# Nanobody variants against sulfurtransferase TusB

Target, sulfurtransferase TusB: MMNKSLYLLQSSFSATPAALEKLAQVYGPEDSVVLMGESVLQFQQPFLQRLDRIYVLDTDAEILAGQTSEHMQIISYAEFADLCLNYSRCIRLN

Starting nanobody, numbered sequentially along its chain: ELQLVESGGGLVQAGGSLTVSCAASGFLISDNNMGWSRQAPGKERELVAGIILEALKGYADTVKGRFTISRDNAKNTLYLQMNSLKPEDTAMYYCARFGDDGDITVFELDYWGQGTQVTVSG

A model of the two together, with the target as the first chain:
Amino acid sequence: MMNKSLYLLQSSFSATPAALEKLAQVYGPEDSVVLMGESVLQFQQPFLQRLDRIYVLDTDAEILAGQTSEHMQIISYAEFADLCLNYSRCIRLN
Amino acid sequence: ELQLVESGGGLVQAGGSLTVSCAASGFLISDNNMGWSRQAPGKERELVAGIILEALKGYADTVKGRFTISRDNAKNTLYLQMNSLKPEDTAMYYCARFGDDGDITVFELDYWGQGTQVTVSG
């Protein structure tokens, strides 16, 4: 069954906690999230820490200066395109 | 009137190559997220490749490294080049357009053709 969403979260550092509150309201058990831009700096937020896996683009991971976590998977744009095809939809959250 | 017409299928030996084509009319392939799906007998239809989100090319794990999606915008035609073919690649191959509505990109097929059969023997 392919009824799952890939969320694309790209918010400013200060706006990301509010965006995560919105995401938590709609996030389902088979969904996944890709952090983009400054939102990657908030990877330790409690909601994200509860997920088995979060995704970060390799170009955006540069601002983490080597900070990572075990549940973070850094992906290329090619891997991102492959990932999208595993979901029924991609949803941008700002 | 919107139309997608697949062609180029056929019988091929395992390890061989084949390219299938999809001619579109009624809309521009360049303006849309496009993909290829396939359905083998007794199996669910599966998405195998897509050109999405400003021309990113994505592939299912089962075909990655062997299949290449491309398009020729001047001919309004989508292609799937299939190399190193295996018997499990035997399926009806469908060209499709994905749904899209602003902030939501739907990877569910919005419109598709009648398909072209690919049969890999040996």

All structures and binding outcomes described here come from computation, and none has been measured.

## CDR2 and the target surface around F80

The first candidate carries L53->F in CDR2 and is predicted to improve binding greatly. The original leucine rests against target F80, whereas phenylalanine also reaches target L8 and C90. The larger ring probably fills this hydrophobic patch more completely. This candidate becomes the parent, the design on which further mutations are made and judged.

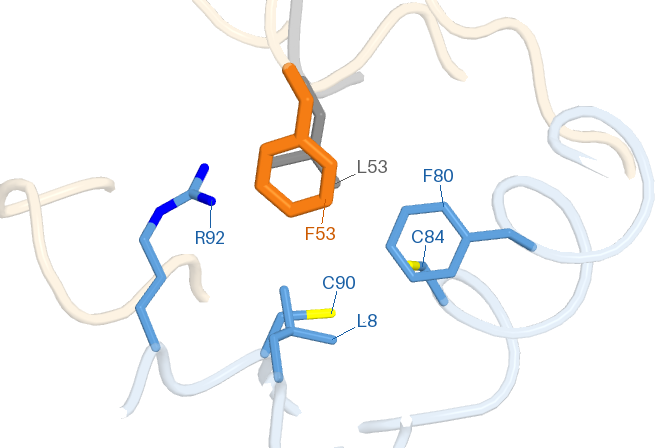
L53->F beside target L8, F80 and C90, with the old side chain in gray, the new one in orange and target residues in blue. Throughout, dashed lines are the polar contacts of just the one model drawn; a bond that most other predictions lack is treated as absent in the text.

Combining L56->Y with G58->R is predicted to be severely damaging. In the parent, L56 lies against target Y77 and F80, and G58 grazes target A81, D82 and L85. The candidate cannot be placed reliably on TusB, so its contacts are unknown. Arginine may be too large to sit so near the helix, although the tyrosine could also contribute.

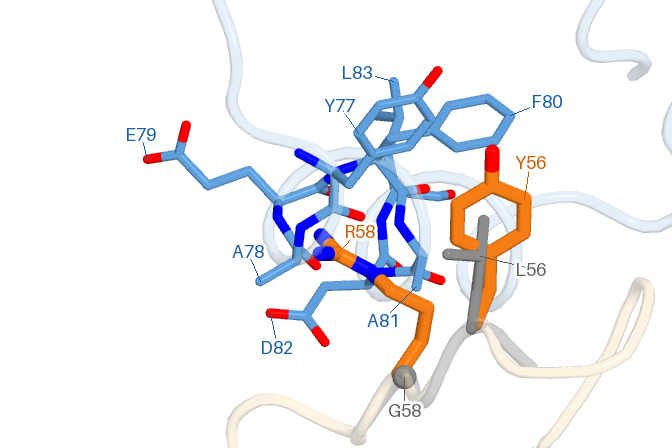
G58->R and L56->Y laid onto the parent's pose, near target Y77, F80, A81 and D82.

## CDR2 and CDR3 along the target's helix and strand

The pair I52->Y and D103->Y is predicted to impair binding greatly. The parent's I52 contacts target C84, while D103 in CDR3 forms a main-chain hydrogen bond with the backbone of target R92. No dependable complex emerges for the candidate. Either ring could disturb the fit, and their effects cannot be separated.

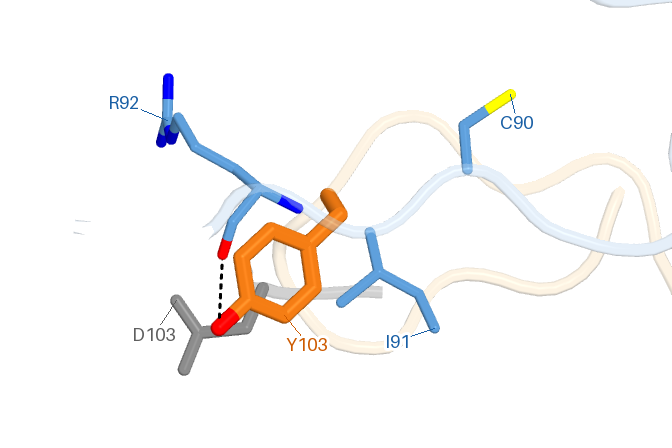
D103->Y with target C90, I91 and R92.

When D103->Y is paired with I52->T, the predicted damage is again large. Threonine would offer target C84 a smaller, more polar group than isoleucine, but the binding geometry is uncertain. The shared D103->Y could explain both losses, or binder position 52 may tolerate neither added bulk nor polarity.

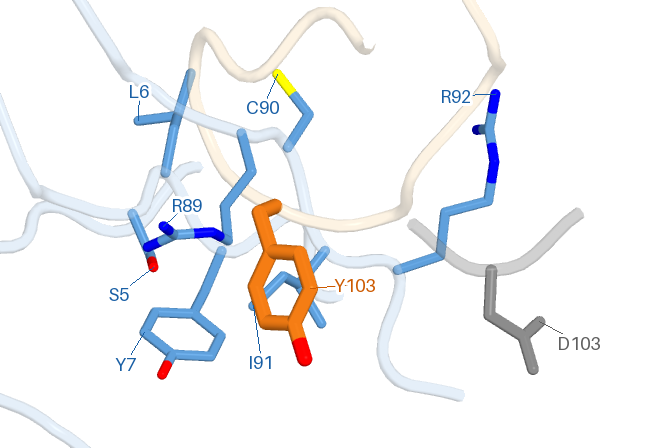
D103->Y overlaid on the parent's pose, near target Y7, I91 and R92.

A candidate with D103->F and F107->Q is predicted to impair binding severely. The parent's F107 nestles among target C84, L85, S88, R89 and C90, and its backbone hydrogen-bonds to that of S88. The new side chains cannot be positioned with confidence. Glutamine would plausibly lose much of the ring's nonpolar packing, though replacing D103 beside target R92 may be costly too.

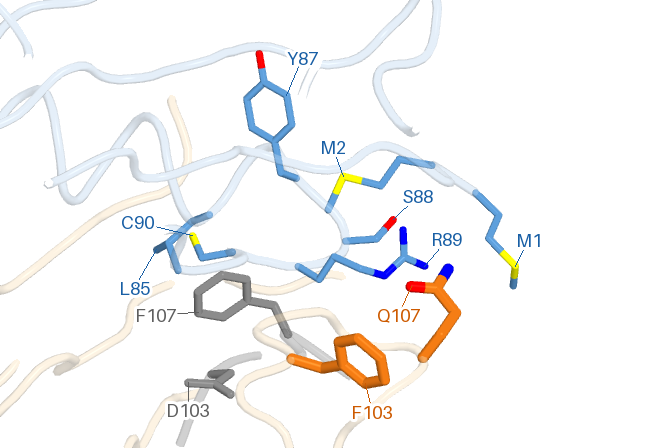
F107->Q and D103->F laid onto the parent's pose, with target L85, S88, R89 and C90.

Together, F53->Y and G102->A are predicted to be highly damaging. Binder F53 occupies the patch formed by target L8, F80 and C90, and G102 only brushes target R92. With no trustworthy structure for the candidate, the cause remains open. The tyrosine hydroxyl may suit the nonpolar patch poorly, or alanine may restrict a loop shape that glycine allows.

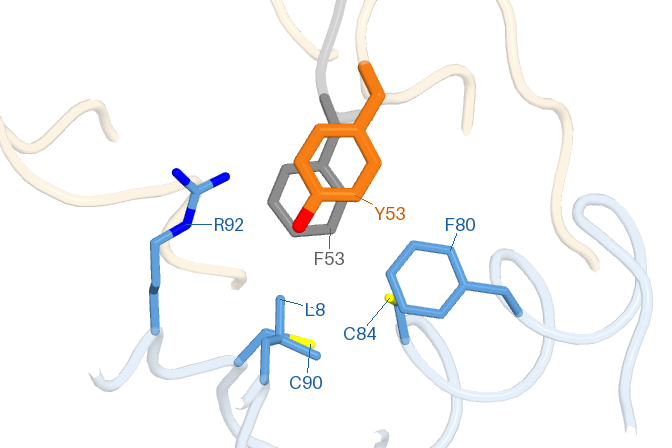
F53->Y with target L8, F80 and C90.

Introducing G50->F and G102->D is predicted to impair binding sharply. In the parent these glycines make only glancing contact with target L85 and R92, respectively, and the candidate has no well-defined placement. A glycine can matter for the space or backbone freedom it provides, which may apply at either position.

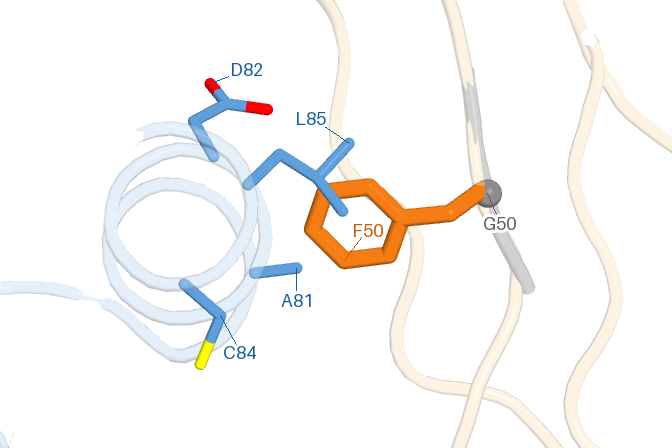
G50->F superimposed on the parent's pose, beside target A81, C84 and L85.

## CDR3 near target S88

The mutations I29->V and V106->S are predicted to improve binding. Binder position 29, in CDR1, has no persistent contact with TusB in either form, and position 106 skims target S88 and R89 both before and after. The contacts therefore do not explain the gain. Both mutations pass into the new parent.

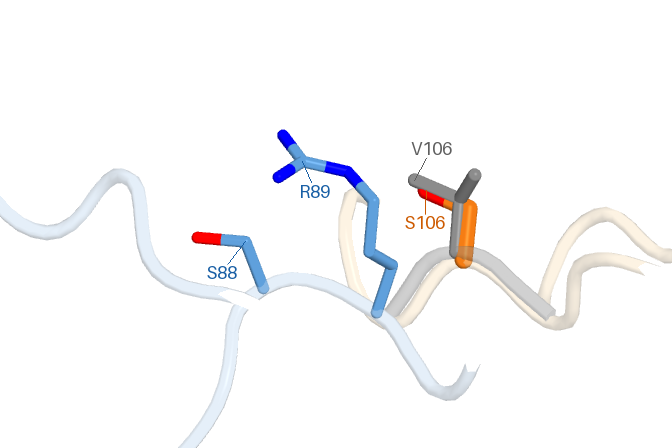
V106->S next to target S88 and R89.

T105->I with E108->L is predicted to be tolerated, leaving binding about the same. Isoleucine keeps threonine's backbone hydrogen bond with target C90 and adds packing against target R92. Leucine settles against target M1 and S88, where glutamate only grazed S88. Meanwhile, binder F53 gains contact with target L8 but loses C90. These changes bring no net predicted benefit, and the parent is retained.

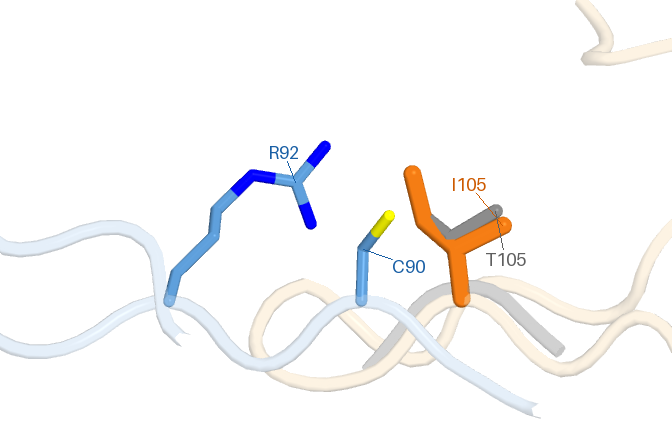
T105->I with target C90 and R92.

## The surfaces around target D82 and R89

The combination of G58->V and Y59->H is predicted to be very damaging. The parent's G58 lies close to target A81, D82 and L85, and the backbone of Y59 hydrogen-bonds to target D82. The candidate's arrangement on TusB is unresolved. A branched valine may push this part of CDR2 away from the helix, although the pairing does not isolate that effect.

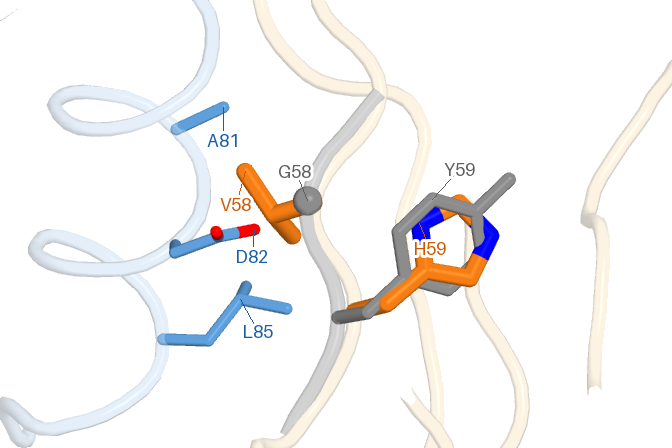
G58->V and Y59->H laid onto the parent's pose, with target A81, D82 and L85.

The combination of I104->E and L109->G is predicted to be advantageous. Glutamate preserves isoleucine's packing against target R89 and I91 and adds a salt bridge with R89. Elsewhere, binder D100 gains a salt bridge with target R92, while binder position 109 makes no lasting contact before or after. Better charge pairing with this basic strand is a plausible cause, but a contribution from L109->G cannot be excluded. Both mutations are carried forward.

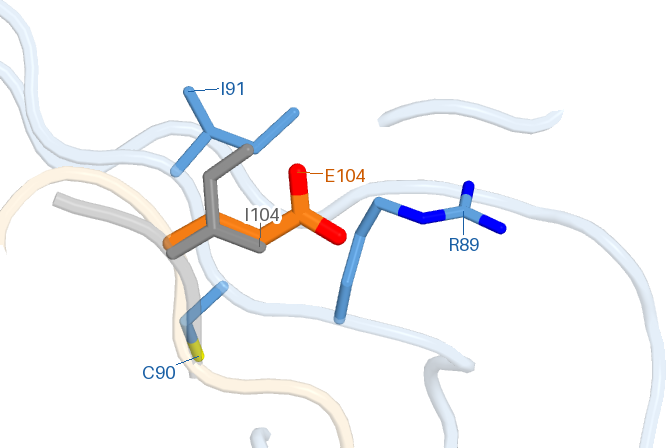
I104->E beside target R89, C90 and I91.

A candidate bearing K57->R and T105->I is predicted to be neutral for binding. Lysine lightly touches target A78, A81 and D82, and arginine stays similarly peripheral, near A81 and D82. I105 again keeps the backbone bond to target C90 and leans on R92. Binder G102 gains a backbone hydrogen bond to target R92, while F53 exchanges target C90 for L8. Neither mutation is kept.

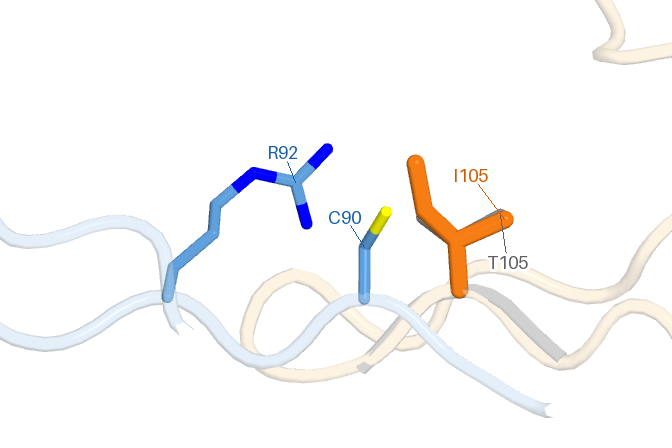
T105->I alongside target C90 and R92.

On its own, G58->M is predicted to impair binding greatly. Glycine sits just within reach of target A81, D82 and L85, whereas the methionine variant yields no reliable complex. This candidate isolates binder position 58 and agrees with the losses seen when arginine or valine is present there. Because these side chains differ in charge and shape, the likeliest common problem is a lack of room.

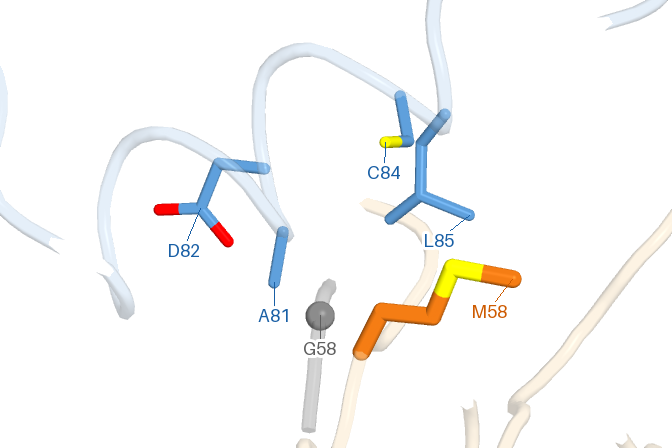
G58->M with target A81, D82, C84 and L85.

## Side-chain packing along the strand and neighboring helix

Pairing L56->T with F107->N is predicted to be severely damaging. In the parent, L56 covers target Y77 and F80, and F107 spans the surface from target C84 to C90. The candidate's contacts cannot be assigned with confidence. Both replacements are smaller and more polar, so lost hydrophobic packing is a reasonable inference, with the share of each unknown.

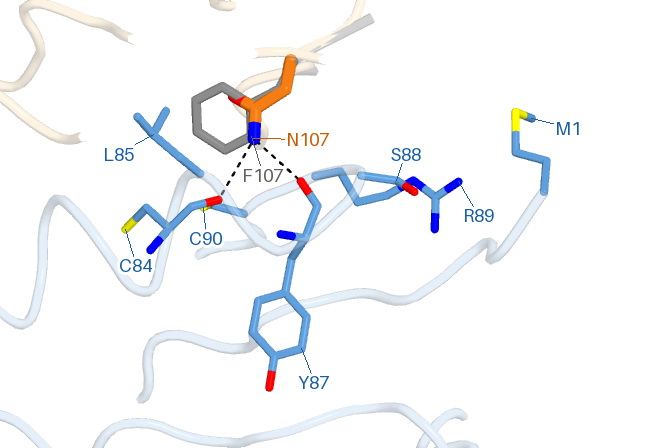
F107->N among target C84, L85, S88, R89 and C90.

Y59->H together with E104->D is predicted to impair binding. Histidine retains tyrosine's backbone hydrogen bond to target D82. Aspartate still touches target I91 but loses glutamate's packing and salt bridge with R89, and the bridge from binder D100 to target R92 also disappears. The shorter acid probably cannot reach R89 despite having the same charge, although histidine may carry a cost of its own. The parent is unchanged.

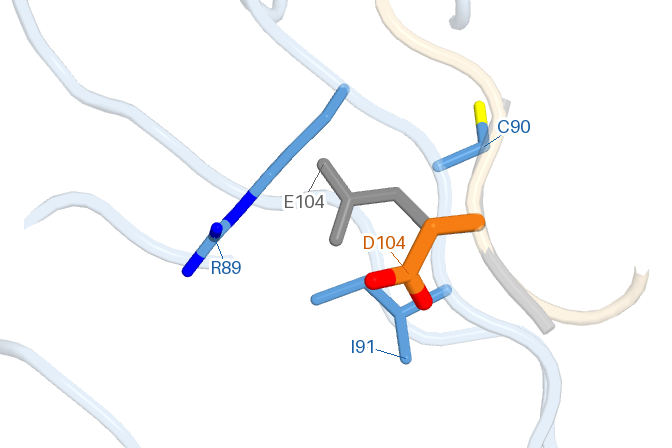
E104->D beside target R89, C90 and I91.

The mutations T105->I and F107->M are predicted to be tolerated, with little change in binding. Methionine keeps phenylalanine's backbone bond with target S88 and its packing against L85, S88, R89 and C90, while trading C84 for Y87. I105 holds its backbone bond to target C90 and adds contact with R92. Elsewhere in the binder, G102 gains a backbone hydrogen bond to target R92, E108 meets target S88, and F53 shifts from target C90 to L8. A large nonpolar side chain thus appears sufficient at position 107, at least alongside I105. The parent is retained.

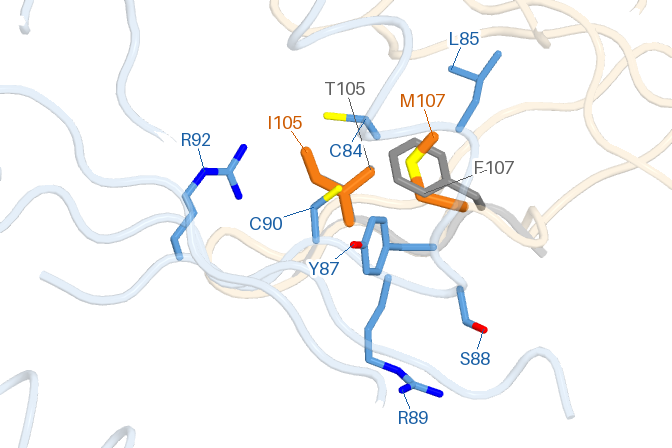
F107->M and T105->I with target L85, Y87, S88, R89, C90 and R92.

## The assembled interface

The best design overall carries I29->V, L53->F, I104->E, V106->S and L109->G, and is predicted to bind far better than the starting nanobody. Its interface is modelled with confidence.

Its sequence is: ELQLVESGGGLVQAGGSLTVSCAASGFLVSDNNMGWSRQAPGKERELVAGIIFEALKGYADTVKGRFTISRDNAKNTLYLQMNSLKPEDTAMYYCARFGDDGDETSFEGDYWGQGTQVTVSG

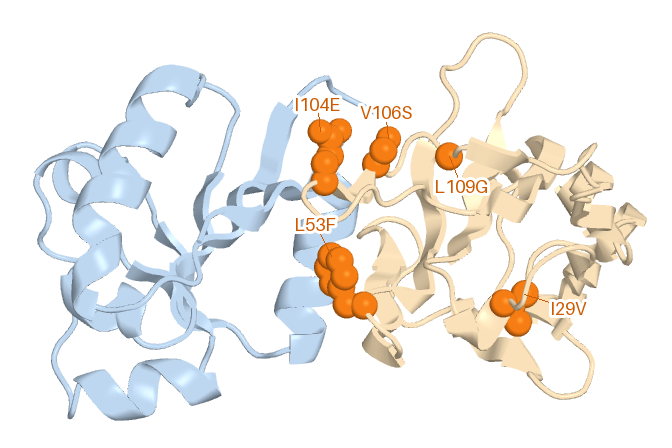
The whole final complex, with TusB in pale blue, the nanobody in pale orange and side chains that differ from the start as orange spheres.

## What the predictions favor in a TusB binder

The predictions favor hydrophobic coverage of the target surface around F80, C84, L85 and C90. Phenylalanine at binder position 53 has the clearest support, with L47, I52 and L56 providing nearby packing. Position 107 suits a large nonpolar residue, either phenylalanine or, in the combination tested, methionine.

Along the target strand and adjoining loop, binder D103, T105 and F107 pair through their backbones with target R92, C90 and S88. Acidic side chains complement the arginines there: binder D100 meets target R92, and glutamate at position 104 reaches target R89 where aspartate does not. On the helix, target D82 is held by the backbone of binder Y59 and a salt bridge from K64.

The predictions also favor keeping glycine at binder position 58. On the less direct evidence of paired mutations, they disfavor polar replacements at positions 52, 53, 56 and 107, aromatic residues at 103, and replacing the glycines at 50 and 102. Extra nonpolar contact from positions 105 and 108 brings no evident predicted gain.